Engineer: The target is a NIL domain-containing protein from Bacteroidota.

Target sequence: MTVPQGLHQQLQQEYAEGLSPLIELELTGNISFDELIDTVYNQFRIPYKLVKADIEYLGKASFGKLLLHLKGTVVDNEKAVQYFNKRKIKNAIKGYA

Starting binder: QQQQQLQQQIQEAQEKLNKALKNADPKSAEEYEDELEKKLEKLLKEAKGSKKKLKFSVTIEFEDDEGFEPGSPLERLFRLYMKFMRKILSV

In silico complex, binder last:
Amino acid sequence: MTVPQGLHQQLQQEYAEGLSPLIELELTGNISFDELIDTVYNQFRIPYKLVKADIEYLGKASFGKLLLHLKGTVVDNEKAVQYFNKRKIKNAIKGYA
Amino acid sequence: QQQQQLQQQIQEAQEKLNKALKNADPKSAEEYEDELEKKLEKLLKEAKGSKKKLKFSVTIEFEDDEGFEPGSPLERLFRLYMKFMRKILSV
Repeated sequence: MTVPQGLHQQLQQEYAEGLSPLIELELTGNISFDELIDTVYNQFRIPYKLVKADIEYLGKASFGKLLLHLKGTVVDNEKAVQYFNKRKIKNAIKGYA
Repeated sequence: QQQQQLQQQIQEAQEKLNKALKNADPKSAEEYEDELEKKLEKLLKEAKGSKKKLKFSVTIEFEDDEGFEPGSPLERLFRLYMKFMRKILSV
């Protein structure tokens, strides 16, 4: 998924203090978009910005990709990434801004 | 035929939502939220008789690091739309 140009110019590939990860997530029908967002915000208490989403619903199942800018602490963001991995939700950190 | 009309109405609502989100104007989103809710409730009543699953898609992109934040009028509008479309697709 292409990162918006303005944000792409600000991305750094390595973590630095004060930067937040921009994470691409892929939905393959195993979790709905709504459940994913609720988990990040309400369960993990991570502030986020939804930068880009291209999601298709077939019934309750969600398919596609989204970009989240996770504005939580390093520890909380890492907990979220570990959750994504445990749930087998494909994720990739595109950079930090 | 009724299914085609319902799908077209859903696509129109999707296009309006995507346009509002791309404009990223919180005051406009706040004003639009009540109107959108009434329109979506009407669509839900019309969808009640449908036996086929409908599909919909949403495309969102913000040019800079603006995005929308949790609790913002834009995020509330987006969640209202998604909650409602889930109900339509479950009928």

Analyst: All structures and binding effects here are inferred by computation, not measured.

Engineer: The first candidate changes the starting binder by L54Q. What happens?

Analyst: Predicted binding is essentially unchanged. With either leucine or glutamine at this loop position, the binder cannot be placed reliably on the target. The starting design remains our template, the best design so far.

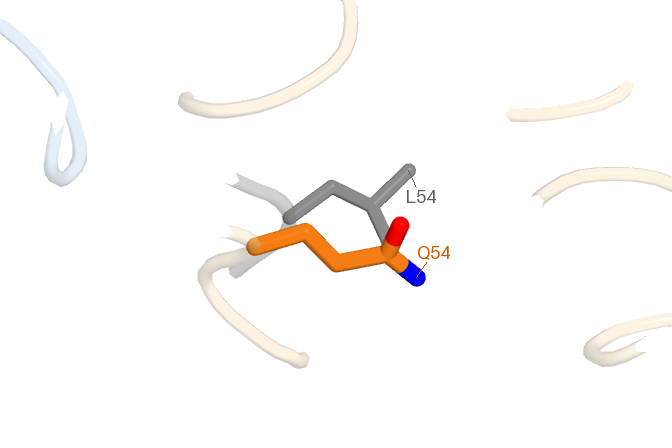
L54Q is shown with the old side chain gray and the new one orange, while target residues, blue in these close-ups, are too distant to appear. Throughout, dashed lines are the polar contacts of just the one model drawn; some don't hold up in repeat predictions, and the text doesn't count them.

Engineer: What about R86I with L89M, in the binder's third helix?

Analyst: Predicted binding is improved, and both changes enter the template. A credible pose emerges, with I86 against target Y57 and M89 grazing target G59. A hydrophobic side chain may suit the tyrosine ring better than arginine does, though neither change is tested alone.

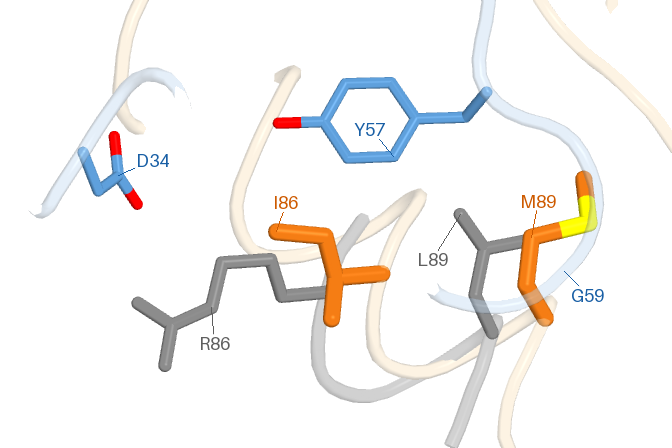
R86I and L89M are shown with target D34, Y57 and G59.

Engineer: And K55D, E61V and F68Q together?

Analyst: They leave predicted binding about the same, so the template stays. Binder positions 55 and 61 lose salt bridges to target E56 and K52, respectively. Q68 keeps the backbone hydrogen bond to target L50 but loses the phenylalanine's packing. The binder's first strand also slides into a new register: V58 replaces F56 opposite target Y57, and I60 replaces V58 opposite target I55. That pairing may offset the losses.

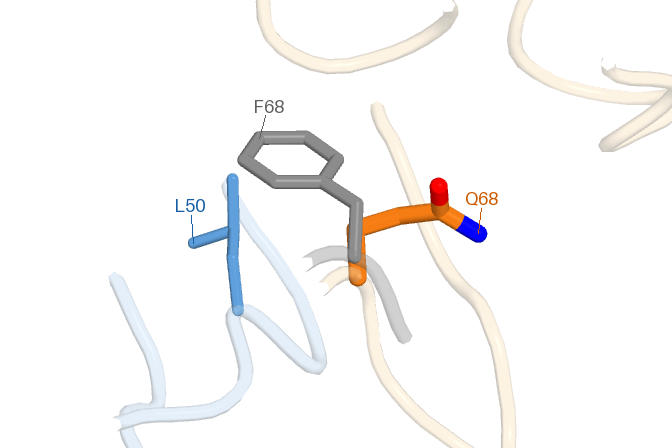
F68Q appears beside target L50.

Engineer: How does a candidate with L54K, P70A and F78I fare?

Analyst: It improves predicted binding and becomes the template. In the loop, A70 keeps proline's contacts with target Y41 and Y48 and adds a backbone hydrogen bond to Y48, plausibly because alanine has the amide hydrogen that proline lacks. Helix residue I78 retains target L50 but loses F33, and position 54 still has no stable partner. The strand slides as in the previous candidate, and binder S57 hydrogen-bonds to target E56. No single change can take the credit.

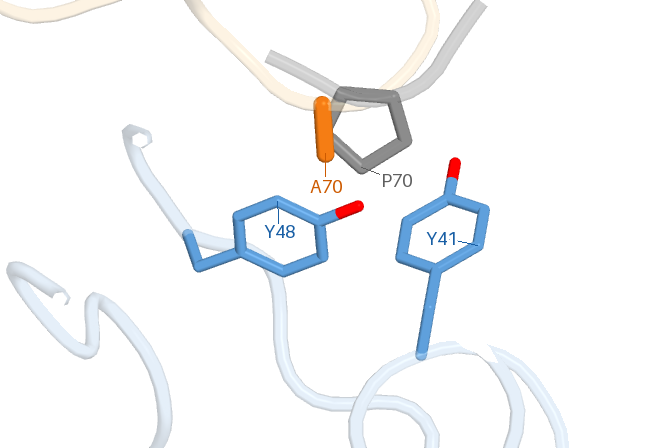
P70A is drawn with target Y41 and Y48.

Engineer: What do M85V and S90A do in the third helix?

Analyst: Predicted binding is improved, and both are carried forward. M85 only brushes target Y57, whereas V85 rests against it, and A90 likewise makes fuller contact with target K60 than serine does. Compact nonpolar side chains may seat this helix end better against the ring and the lysine's hydrocarbon stem.

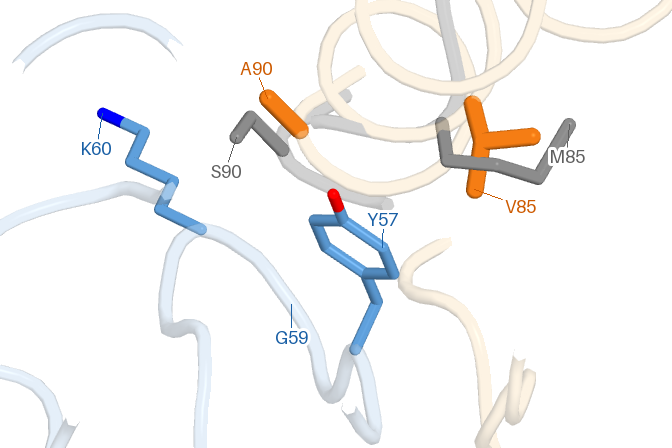
S90A and M85V are shown with target Y57, G59 and K60.

Engineer: Suppose we make F56V and V58N.

Analyst: Predicted binding is sharply reduced. V56 loses phenylalanine's light contact with target Y57 and L58. N58 keeps the strand pairing and adds hydrogen bonds to target E56 and the Y57 backbone, but binder S57 lets go of E56. The new polar bonds may not repay the cost of stripping water from asparagine.

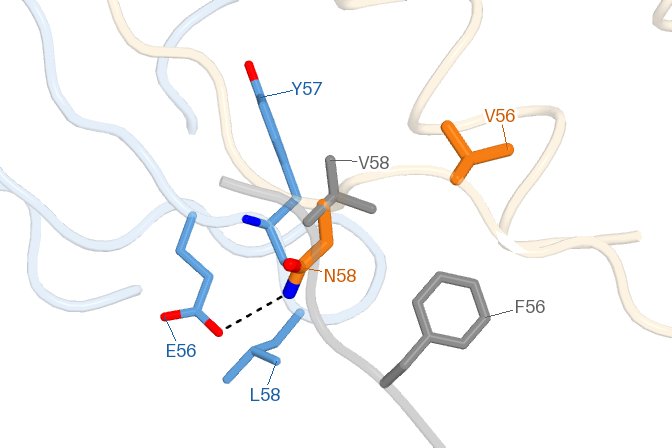
V58N and F56V appear with target E56, Y57 and L58.

Engineer: What comes of D65V with M89Q?

Analyst: This pair reduces predicted binding. In the loop, V65 touches target G6 and L7 but cannot reproduce aspartate's hydrogen bond to the G6 backbone. Q89 settles against target G59, which methionine only skims. The lost bond is a plausible cause, though it is not isolated.

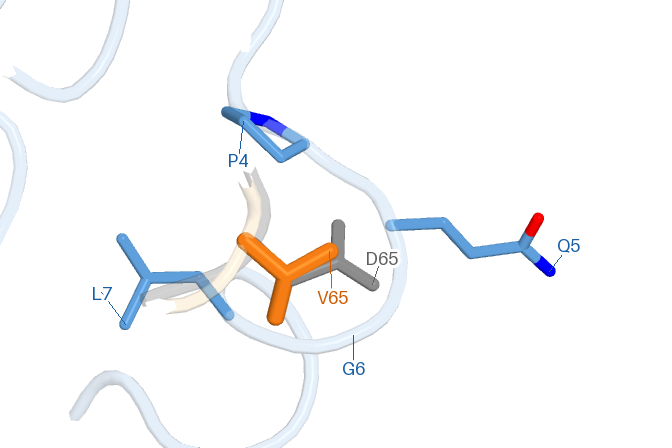
D65V is shown with target P4, Q5, G6 and L7.

Engineer: And valines at two other positions, D64V and F68V?

Analyst: Predicted binding is reduced. Their backbone hydrogen bonds to target V51 and L50 survive, while binder D65 loses its packing with target G6. Branched valines might strain the end of the strand and the adjoining loop, but the contacts explain little.

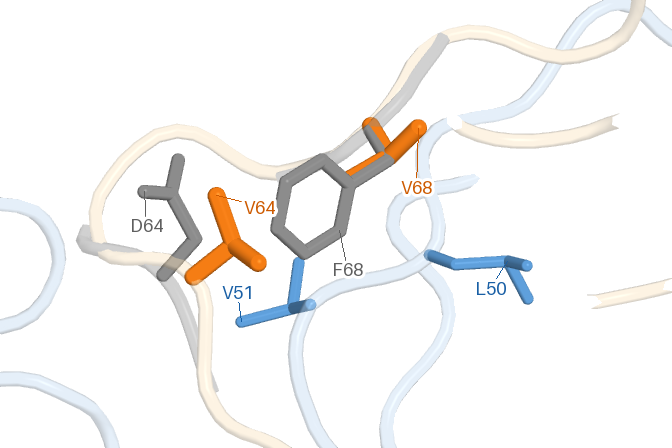
F68V and D64V are drawn with target L50 and V51.

Engineer: What does A70L do alone?

Analyst: It greatly reduces predicted binding. Alanine fits against target Y41 and Y48 while bonding to the Y48 backbone, but with leucine the binder has no dependable placement. The site probably lacks room for the larger side chain.

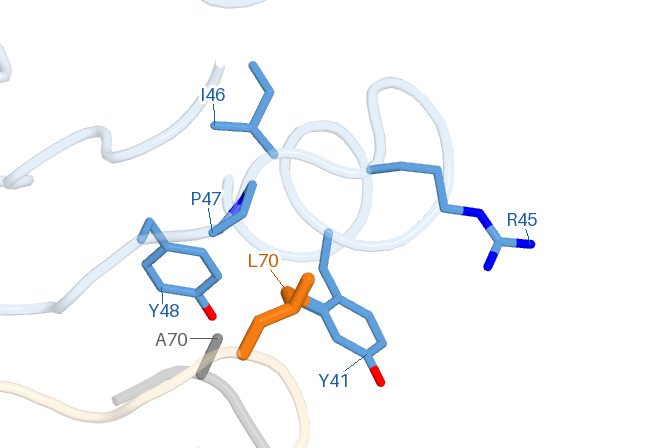
A70L appears with target Y41, R45, I46, P47 and Y48.

Engineer: How about E61K, E69Y and A90L?

Analyst: Predicted binding is strongly reduced. K61 turns a like-charge encounter with target D54 into a salt bridge, Y69 gains firmer contact with target K49, and L90 still meets target K60. Binder E75 does lose its packing against target Y48, but these mostly favorable-looking contacts do not explain so large a drop.

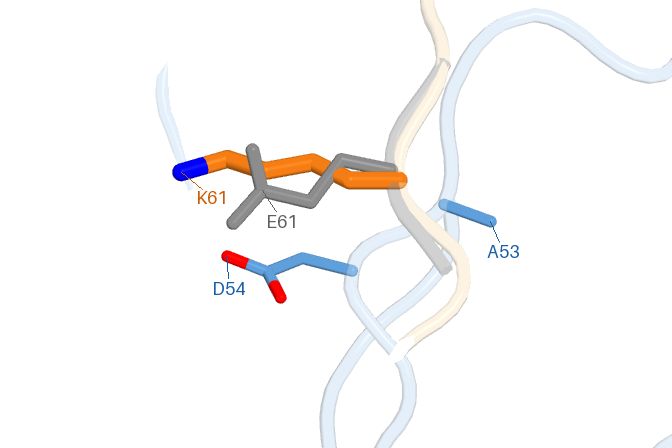
E61K is shown beside target A53 and D54.

Engineer: Back in the third helix, what about I86H?

Analyst: Predicted binding is improved, and H86 joins the template. Histidine keeps isoleucine's contact with target Y57 and also reaches target S32. This change stands alone, so it earns the credit. A polar ring plausibly suits a site between a tyrosine and a serine.

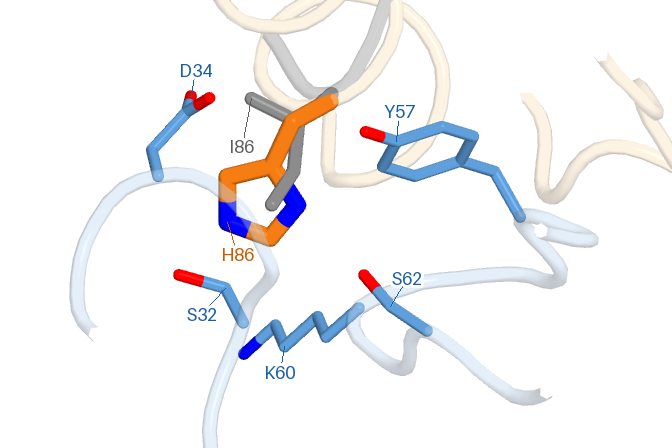
I86H is drawn with target S32, D34, Y57, K60 and S62.

Engineer: What follows from G67A in the loop?

Analyst: A large reduction in predicted binding. Glycine lies lightly along target K49, L50 and V51, whereas alanine makes no lasting contact. The binder shifts, and its V58 loses the backbone bond to target Y57. The loop may need a conformation that only glycine adopts easily.

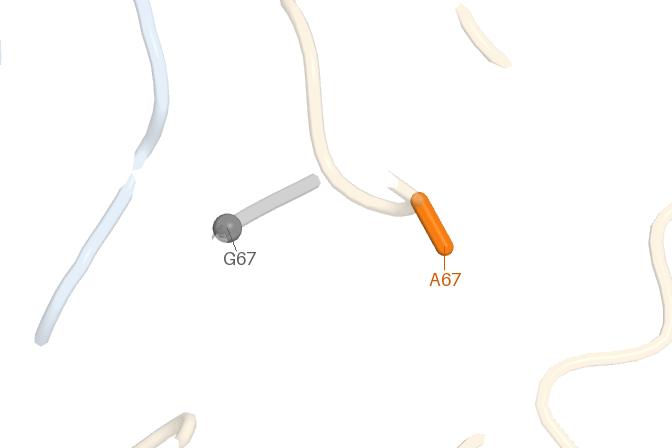
G67A is shown with the old binder laid onto the new pose and no target residue near enough to draw.

Engineer: What if S57R and H86R come together?

Analyst: They reduce predicted binding. R57 replaces serine's hydrogen bond to target E56 with a salt bridge. R86 keeps target Y57 and bridges to D34 but gives up S32, and binder K83 loses its contact with D34. Exposed salt bridges may gain too little to pay for restraining long, flexible side chains.

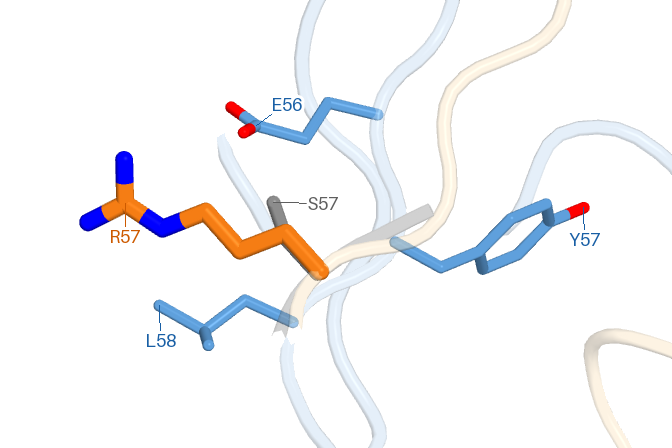
S57R appears with target E56, Y57 and L58.

Engineer: And the aromatic pair E63Y and E69F?

Analyst: Predicted binding is about unchanged, so the template keeps its glutamates. Y63 still lies against target P4 and K52 but forfeits the K52 salt bridge. F69 engages target K49 more fully, and binder R79 gains a salt bridge to target D34. Gains and losses may cancel.

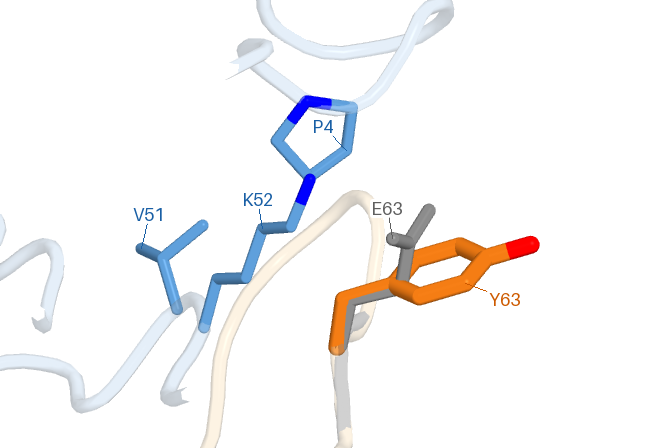
E63Y is shown with target P4, V51 and K52.

Engineer: How do F56I, G67L and E69M turn out?

Analyst: Predicted binding is much reduced. M69 leans on target K49, but L67 loses glycine's light contacts. The strand slips to its earlier register, with I56 opposite target Y57 and V58 opposite target I55. Given G67A, losing the glycine is the likeliest cause.

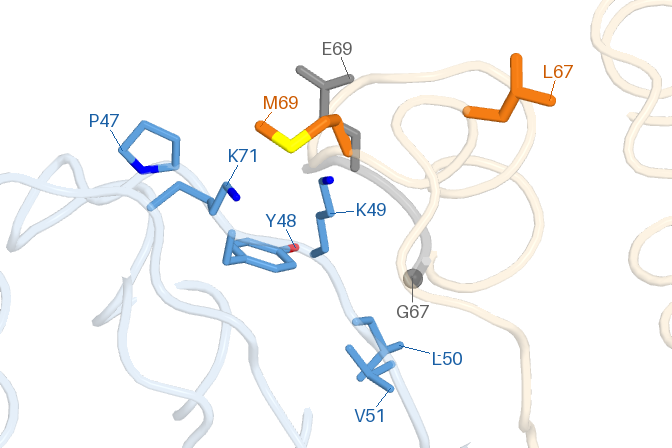
E69M and G67L are drawn with target P47, Y48, K49, L50, V51 and K71.

Engineer: Consider R79N, V85I and M89A, all in the third helix.

Analyst: That candidate reduces predicted binding steeply. Arginine lies against target I37, while the shorter asparagine only grazes it, along with F33 and Y48. Binder positions 85 and 89 still contact target Y57, but that tyrosine's backbone pairs with binder F56 instead of V58. Helix packing may therefore help set the strand's register.

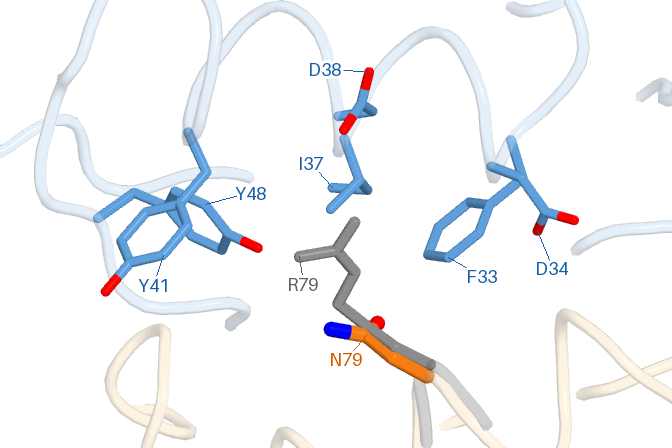
R79N appears with target F33, D34, I37, D38, Y41 and Y48.

Engineer: What about E63Q, D65W and G71M?

Analyst: Predicted binding is greatly reduced. Q63 loses the salt bridge to target K52 and the packing there and at P4, while W65 loses the hydrogen bond to target G6. M71 makes fuller contact with target Y41, apparently without compensating. Since the candidate with E63Y tolerates losing that bridge, the other disruptions may matter more.

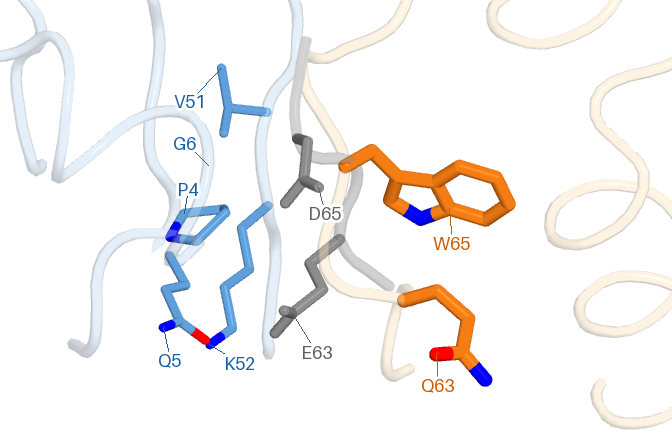
D65W and E63Q are shown with target P4, Q5, G6, V51 and K52.

Engineer: And K53Q paired with S57R?

Analyst: Here predicted binding is reduced. Q53 reaches target L58, where lysine has no stable contact. R57 trades serine's hydrogen bond to target E56 for a salt bridge to D54, and binder V58 and I60 lose their backbone bonds to target Y57 and I55. Both candidates with R57 fall behind, which suggests a preference for serine without isolating it.

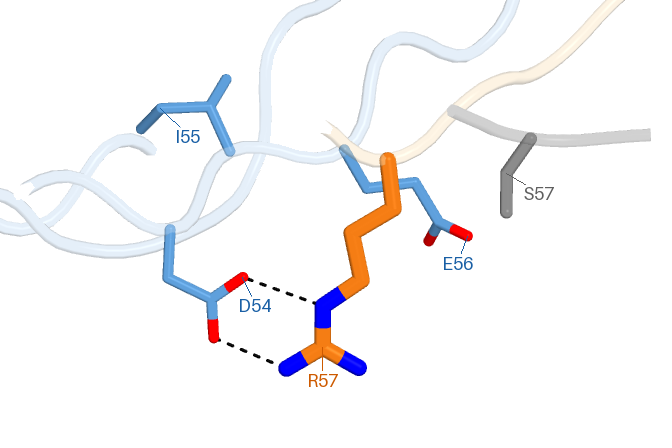
S57R is drawn with target D54, I55 and E56, with the old binder laid onto the new pose.

Engineer: What do T59H and E75Y give?

Analyst: Heavily reduced predicted binding. On the strand, H59 hydrogen-bonds to target D54, which threonine only brushes. On the helix, Y75 keeps the hydrogen bond to target Y48 and adds contact with L50. However, binder S57, E61 and H86 lose packing with target L58, D54 and S32, respectively, so the added bulk may unseat other parts of the interface.

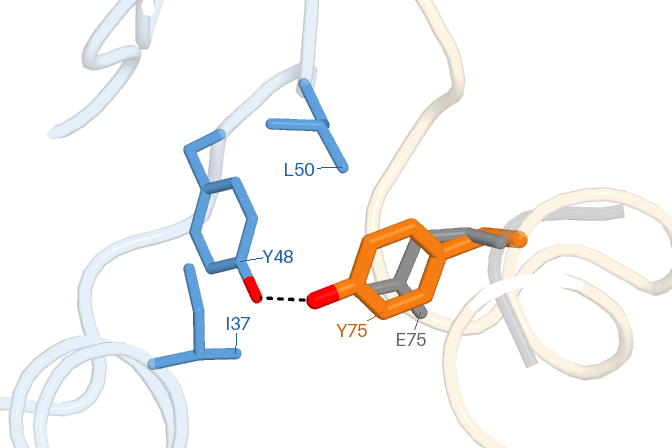
E75Y appears with target I37, Y48 and L50.

Engineer: Which design is best overall?

Analyst: The template carrying L54K, P70A, F78I, M85V, R86H, L89M and S90A. Its predicted binding is greatly improved over the start, and its interface is modelled with confidence.

Final binder: QQQQQLQQQIQEAQEKLNKALKNADPKSAEEYEDELEKKLEKLLKEAKGSKKKKKFSVTIEFEDDEGFEAGSPLERLIRLYMKFVHKIMAV

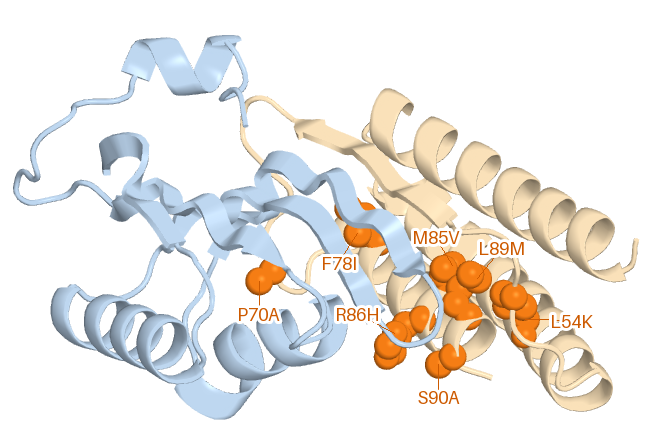
The final complex is shown with the target pale blue, the binder pale orange and side chains that differ from the start as orange spheres.

Engineer: So what does this target want from a binder?

Analyst: The predictions favor a strand that pairs with the target's own, with binder V58, I60, F62 and D64 making backbone bonds to target Y57, I55, A53 and V51. Alongside it, they favor hydrogen bonds from binder S57 to target E56 and from binder D65 to target G6. The following loop does best with glycine at 67 and a small alanine at 70, where binder F68 and A70 bond to the backbone of target L50 and Y48.

On the binder's helix, they favor nonpolar I78 against target L50, and M82, V85 and M89 around target Y57. A polar ring at binder 86 spans target S32 and Y57, alanine at 90 meets target K60, the long R79 reaches target I37, and E75 hydrogen-bonds to target Y48.

The predictions argue most directly against replacing binder G67 or putting a bulky residue at 70. Less directly, they disfavor asparagine at 58, hydrophobic replacements at 65, and adding salt bridges or bulk at the expense of existing packing and backbone pairing.